Mutational analysis of a minibinder against an FMN-dependent NADH:quinone oxidoreductase

The target is an FMN-dependent NADH:quinone oxidoreductase from Xanthomonadaceae.

Target sequence: MTQLLVLHNSLNPSASASRAMTEAYLTRVRAANPEARVIERDLAADPLPHLPPEIIPSLFGQPAQPGLEAEAAALSDALITELEQSDVIVLGAPFYNFTIPSTLKSWLDYVIRGGRTFRYTETGPEGLLPPGKRVLVFTASGGVYSAGPAAAMDHLVPYLKVVLGLIGLTDIEVVRAEGMKLPDAAATRAAAIARAAALAA

Starting binder sequence: SELERKMRKLDNKIKVFVATSREMYEAIAEAARRGELSGEELREALEFFLLFLEVNGRRIEELAEEVLEEAEREAR

Modelled complex:
Amino acid sequence: MTQLLVLHNSLNPSASASRAMTEAYLTRVRAANPEARVIERDLAADPLPHLPPEIIPSLFGQPAQPGLEAEAAALSDALITELEQSDVIVLGAPFYNFTIPSTLKSWLDYVIRGGRTFRYTETGPEGLLPPGKRVLVFTASGGVYSAGPAAAMDHLVPYLKVVLGLIGLTDIEVVRAEGMKLPDAAATRAAAIARAAALAA
Amino acid sequence: SELERKMRKLDNKIKVFVATSREMYEAIAEAARRGELSGEELREALEFFLLFLEVNGRRIEELAEEVLEEAEREAR
Repeated sequence: MTQLLVLHNSLNPSASASRAMTEAYLTRVRAANPEARVIERDLAADPLPHLPPEIIPSLFGQPAQPGLEAEAAALSDALITELEQSDVIVLGAPFYNFTIPSTLKSWLDYVIRGGRTFRYTETGPEGLLPPGKRVLVFTASGGVYSAGPAAAMDHLVPYLKVVLGLIGLTDIEVVRAEGMKLPDAAATRAAAIARAAALAA
Repeated sequence: SELERKMRKLDNKIKVFVATSREMYEAIAEAARRGELSGEELREALEFFLLFLEVNGRRIEELAEEVLEEAEREAR
């Protein structure tokens, strides 16, 4: 059975291009494969707690101690299990302050675990997630950051490629709805939504 | 509580559904008014809009049933 993990991160439920792209993609997925299991987490509406200091040994591969560390580690384990069991990971990631939303960063902090999702080797880190997973990043920005004079200011896509690569997620496709503050935004938005939906084919 | 969490999830899904469906239809209507869609393109856009309503309406019903089941569980 195909399983998808979907993370929503836009603070704005009413005018979010990243949510619209995600919803259009999922609409085609659900129509084409009604048997697919879709796990959705809206991290803007129901955010994860900031990592407590007690989780630090678990982040570096040590067994969790009873109490608060065990609670934080259990949440981390549950999130990692969702990720491990998913064939497709969908990240609705609006562009906030040149990078990912803090809510998505919080999720990354819980799932990047030494001994669980990556390990250190003599030649550097190695990801531990099963192979064959596909990541879809649906991002939106007021300006244009994929090319031109502002391209060096994009810390969203390069950052995601680094941290997802650390845990073994290397098949990453990005759909951008950029220029949402420009006069032709409506056409650009519609084209991005169509591109996102087409990935479900 | 678990009921409160499920109610927040349903509430958020409704808000996103209303907003996204409005934005989709408004984009289609504006493009059609400006003559930017062929007849075939308009038909395809409206068919996807209908599919969106159908699929996501079903999701809202499923979430609402989960809320009802949890409310019944907590009332016992």

All structures and binding outcomes described here are computational predictions, not measurements.

The N56D variant shows poorer predicted binding than the starting design, which serves as the initial lead. Binder N56, on the second helix, hydrogen bonds to target T27. Aspartate keeps this bond but places a negative charge near target E23, and the resulting repulsion is a plausible cause of the decline. Binder F48 also loses contact with target A24, and binder L51 with target T27. New contacts from binder R5 to target D46 and from binder R59 to target E40 do not appear to compensate, and the mutation is not retained.

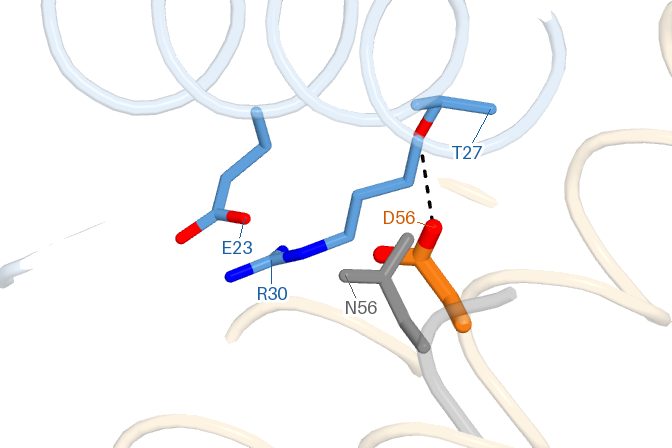
Close-up of N56D with target E23, T27 and R30, showing the old side chain in gray, the new one in orange and target residues in blue. In every panel, a dashed line is a polar contact in that particular model; some don't hold up in repeat predictions, and the text doesn't count them.

When E23A+N56H is applied to the starting design, predicted binding worsens. On the first helix, binder E23 forms a salt bridge with target R189, whereas alanine only grazes that residue. H56 keeps the hydrogen bond to target T27, lies against target E23, and hydrogen bonds to both its side chain and its backbone. Binder R59 stops packing against target R30. The lost salt bridge or the bulkier ring could be responsible, but the two mutations are not separated, and neither is kept.

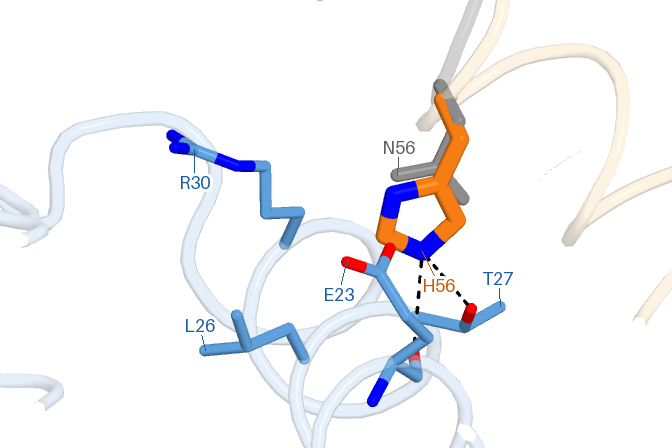
Close-up of N56H with target E23, L26, T27 and R30.

The predicted effect of F48H is strongly unfavorable. In the lead, binder F48 extends from the second helix to rest on target A24, T27 and R28. With histidine, no reliable bound arrangement is obtained, so there are no new contacts to compare. Histidine retains a flat ring but is smaller and much more polar, which suggests that this patch needs a hydrophobic partner.

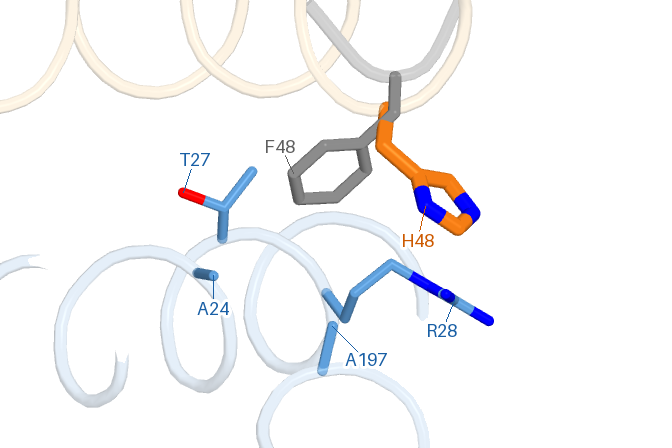
Close-up of F48H with target A24, T27, R28 and A197.

For the F52R variant, binding is expected to be far weaker than that of the current lead. Binder F52, one helical turn beyond F48, lies against target E23 and T27. Arginine could in principle pair with the target glutamate, but the model cannot place this variant on the target with confidence. A likely explanation is that the phenyl ring covers the nonpolar portions of these side chains in a way that a flexible, charged residue cannot. The starting design remains the lead.

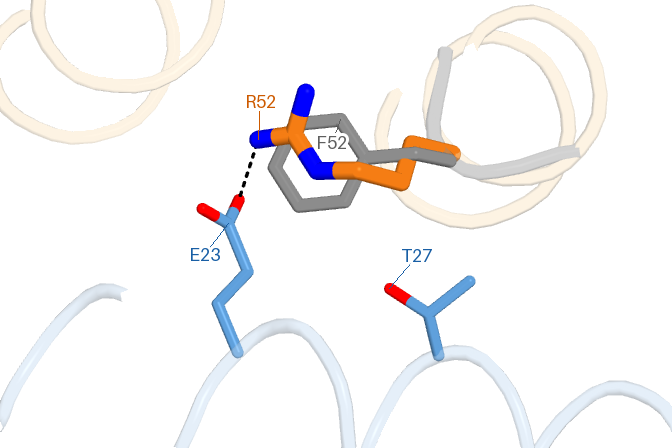
Close-up of F52R with target E23 and T27.

A19S is predicted to be neutral for binding. Binder A19, on the first helix, sits against target S14, and serine makes the same contact. The added hydroxyl gains no hydrogen bond to the target, so the position appears to accept either small residue. The lead keeps alanine.

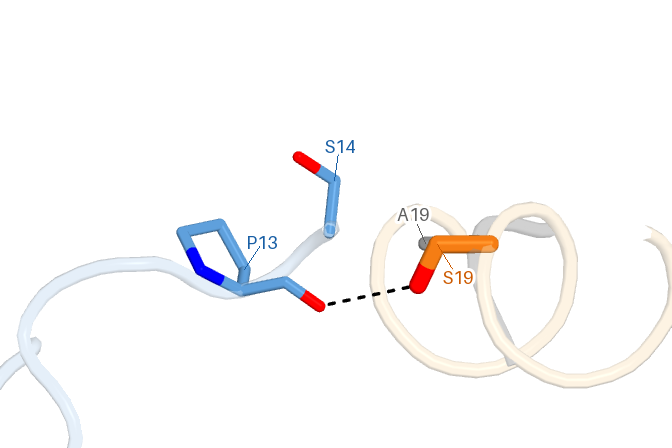
Close-up of A19S with target P13 and S14.

The K13E variant shows essentially unchanged predicted binding. Binder K13, on the first helix, forms a salt bridge with target E23 while lying near the like-charged target R30. Glutamate instead pairs with target R19 and lies near the acidic target residues E23 and E40. Binder R59 also gains a salt bridge to target E40. Because the target presents both charges here, the reversal seems to exchange one mixture of attraction and repulsion for another. It is not carried forward.

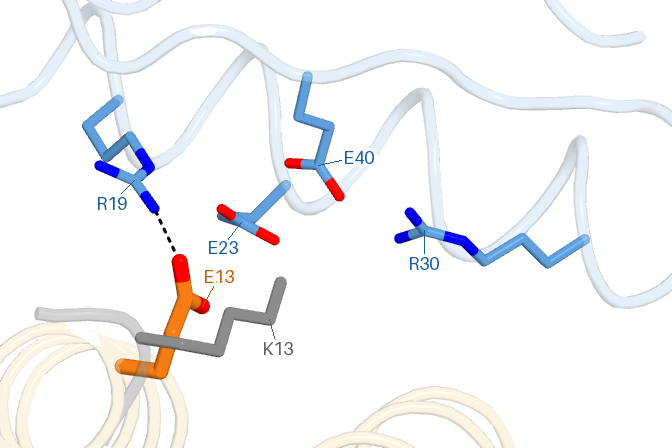
Close-up of K13E with target R19, E23, R30 and E40.

With N12E at the neighboring position, predicted binding improves. Binder N12 hydrogen bonds to target D42 and touches target A45. Glutamate gives up both contacts, forming a salt bridge with target R19 and resting against target P13. Elsewhere, binder E23 adds packing against target R189, and binder F48 reaches target A197. The new charge pair and the added packing presumably outweigh the proximity of binder E12 to the acidic target D42. This variant becomes the current lead.

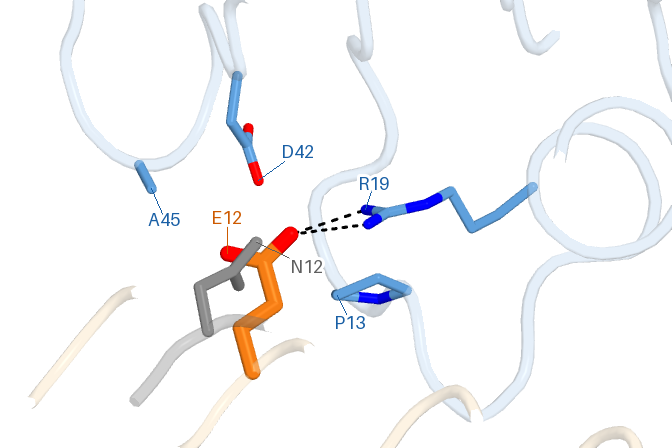
Close-up of N12E with target P13, R19, D42 and A45.

The modelled effect of E12Y+T20V is unfavorable. Binder Y12 packs against target P13 and A45 but cannot form the salt bridge to target R19. On the same helix, binder V20 contacts target A20 just as the similarly sized threonine does. Binder R5 and K15 gain contacts with target D46 and P13, respectively. The lost charge pair is the more evident change and may explain the decline, although neither mutation is tested alone. Both are discarded.

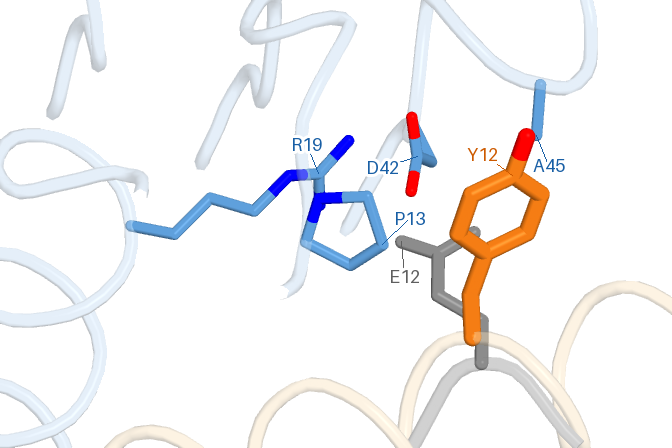
Close-up of E12Y with target P13, R19, D42 and A45.

For the E44R+L51R variant, binding is expected to be much weaker than that of the current lead. Both positions are on the second helix, where binder L51 lies against target T27 and A31 and binder E44 has no persistent target contact. The variant binds in a different modelled arrangement: R51 makes no stable contact, while R44 forms a salt bridge with target E54 and touches target L68, outside the original site. Placing a charge on a small, largely nonpolar patch could disrupt the original interface, but the contribution of E44R cannot be separated. The lead is unchanged.

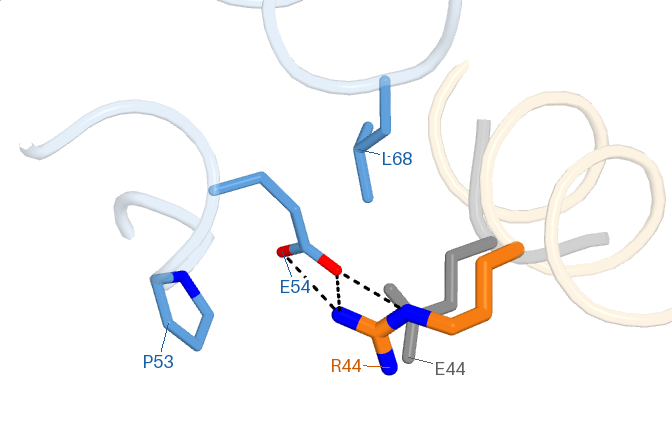
Close-up of E44R with target P53, E54 and L68, with the old binder superimposed on the new pose.

V16Q+R59E is a large predicted loss for binding. In the lead, binder V16 on the first helix nestles among target P13, R19 and E23, and binder R59 on the second helix lies along target R30 despite their shared charge. Glutamate at position 59 might be expected to complement R30, yet the variant yields no dependable bound structure. Replacing the compact, nonpolar valine with a longer polar residue is one possible cause, though the pair does not establish it. Neither mutation is adopted.

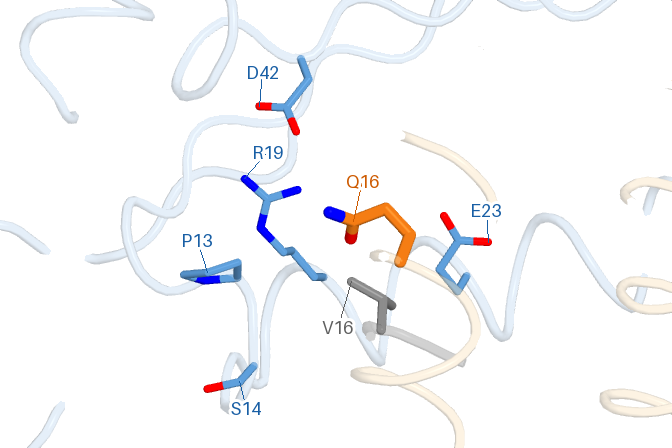
Close-up of V16Q with target P13, S14, R19, E23 and D42.

The K13R variant shows poorer predicted binding. Like lysine, binder R13 forms a salt bridge with target E23, and it adds one with target E40. Its nearby like charge, however, is now target R19 instead of R30, and binder E12 loses its packing against target P13. The larger guanidinium group may disturb the region where binder E12 pairs with target R19. Given that K13E was tolerated, the number of salt bridges alone seems a poor guide at this position. Lysine is retained.

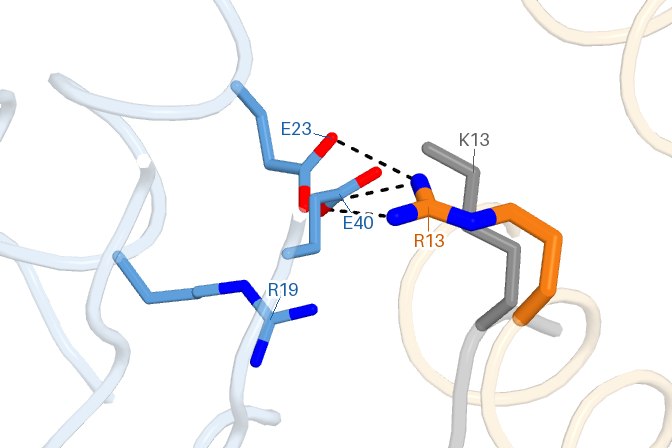
Close-up of K13R with target R19, E23 and E40.

When F48L is introduced, predicted binding holds. Binder F48 contacts target A24, T27, R28 and A197, while leucine keeps R28 and A197 and exchanges the others for target I193. The first helix also adjusts: binder T20, E23 and M24 gain contacts with target E23, A20 and I193, respectively. Meanwhile, binder E12 loses its contacts with target P13 and R19 and moves away from target D42. These changes apparently balance. Together with F48H, the result suggests that hydrophobic character matters more here than an aromatic ring. The lead keeps phenylalanine.

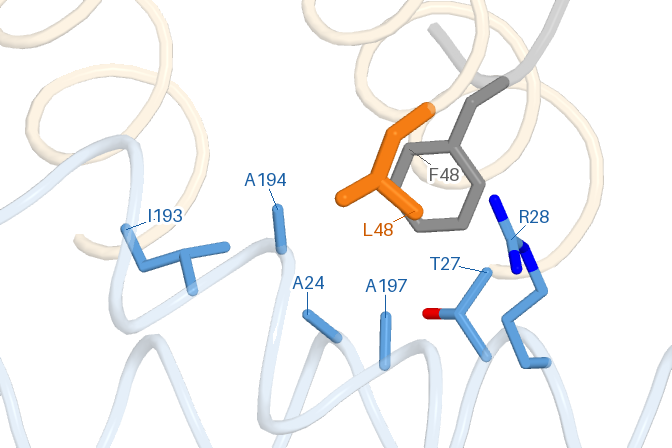
Close-up of F48L with target A24, T27, R28, I193, A194 and A197.

The predicted effect of T20I+E36S is favorable. Binder T20 contacts target A20, and the larger, nonpolar isoleucine keeps that contact while extending to target E23. Binder position 36 lies in the loop between the helices and has no lasting target contact as either glutamate or serine. Fuller packing by I20 is the simplest explanation, although an indirect contribution from the loop cannot be excluded. Both mutations are carried forward, together with N12E, in the new lead.

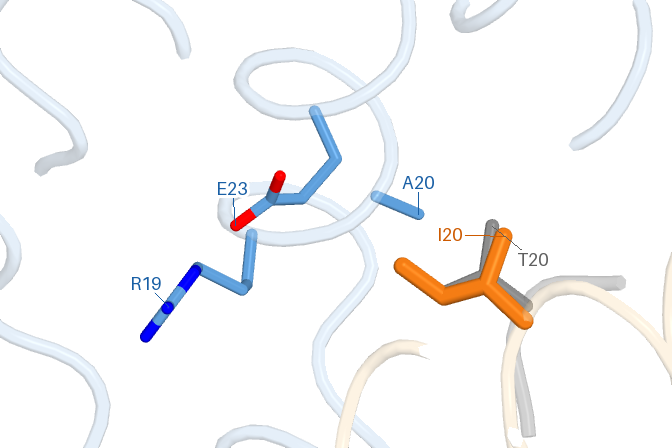
Close-up of T20I with target R19, A20 and E23.

For the V16L+F48M variant, binding is expected to be far weaker than that of the current lead. Binder L16 retains the contacts of valine with target P13 and R19 but loses target E23. Binder M48 retains target A24, T27 and R28 but loses A197, while binder L51 gains contact with target R28. Both replacements are hydrophobic, so side-chain shape may matter at one or both positions. These modest contact changes do not fully explain so large a decline, and neither mutation is kept.

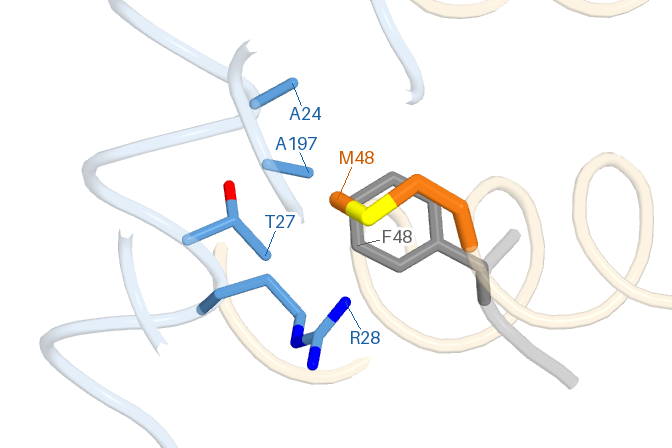
Close-up of F48M with target A24, T27, R28 and A197.

L37I+G57A is predicted to be neutral for binding. Binder position 37 is in the loop and position 57 is in the second helix, and neither engages the target consistently before or after mutation. Alanine generally favors helices more than glycine does, but no benefit is apparent for the pair. The lead remains as it is.

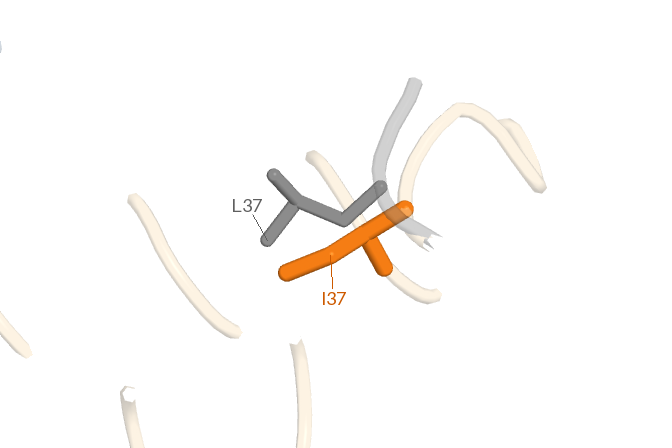
Close-up of L37I, with no target residue near enough to be drawn.

The R59Y variant shows poorer predicted binding. Binder Y59 preserves the packing of arginine against target R30, removes the like-charge pairing and adds a hydrogen bond to target E40. These contacts look favorable and do not account for the outcome. The rigid ring may fit less well than a flexible chain, and the mutation is not retained.

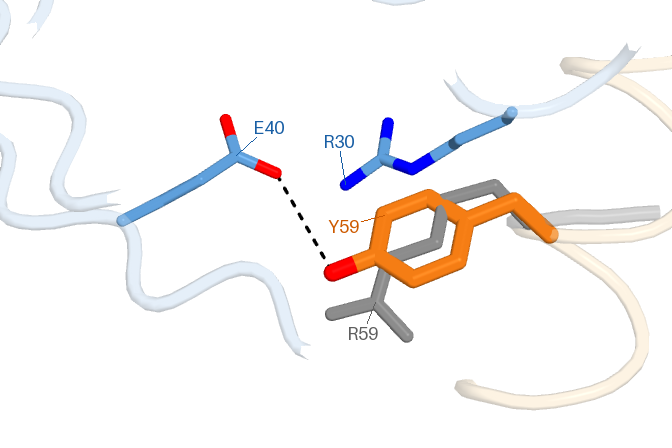
Close-up of R59Y with target R30 and E40.

With R59Q, predicted binding holds. Binder Q59 packs against target R30, as arginine does, and replaces the like-charge pairing with a hydrogen bond to that residue. Since neither glutamine nor tyrosine brings an improvement, repulsion between the two arginines probably costs little. The lead keeps R59.

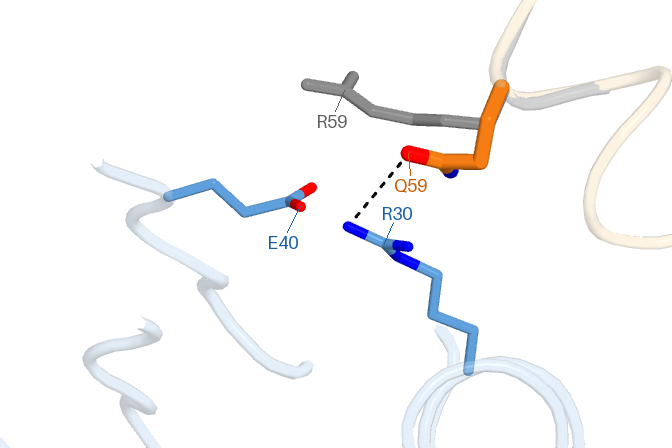
Close-up of R59Q with target R30 and E40.

The best design overall is N12E+T20I+E36S. Its predicted binding is far better than that of the starting design, and its interface is modelled with confidence.

Final binder sequence: SELERKMRKLDEKIKVFVAISREMYEAIAEAARRGSLSGEELREALEFFLLFLEVNGRRIEELAEEVLEEAEREAR

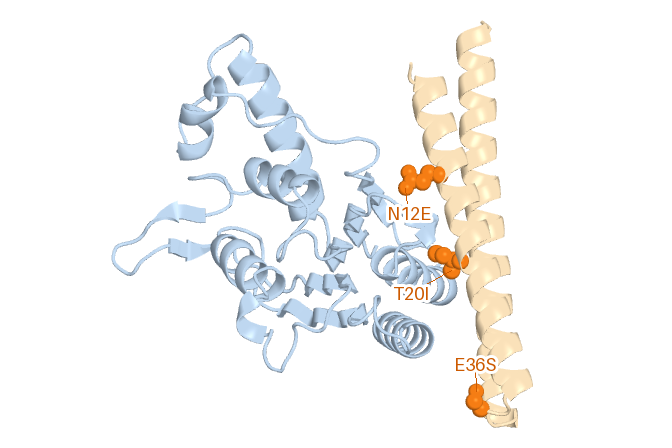
The final complex, with the target in pale blue, the binder in pale orange and the side chains that differ from the start as orange spheres.

The predictions favor a binder that covers the target helix running from R19 to A31 with well-fitted hydrophobic side chains. On the binder's second helix, F48, L51, F52 and V55 supply this surface around target T27. Position 48 accepts phenylalanine or leucine, and position 52 favors phenylalanine over arginine. On the first helix, the predictions favor compact V16 against target P13, R19 and E23, a small residue at position 19 beside target S14, and isoleucine at position 20 against target A20 and E23. The evidence for positions 16, 20 and 51 comes from paired mutations, and V55 is untested.

Around this core, the favored design pairs binder E12 with target R19, binder E23 with target R189, and the neutral binder N56 with target T27. Binder position 13 tolerates lysine or glutamate, and position 59 a flexible arginine or glutamine alongside target R30. The predictions disfavor polar or charged replacements in the hydrophobic core, aspartate at position 56 beside target E23, arginine at position 13 and tyrosine at position 59, even where these add a salt bridge or hydrogen bond.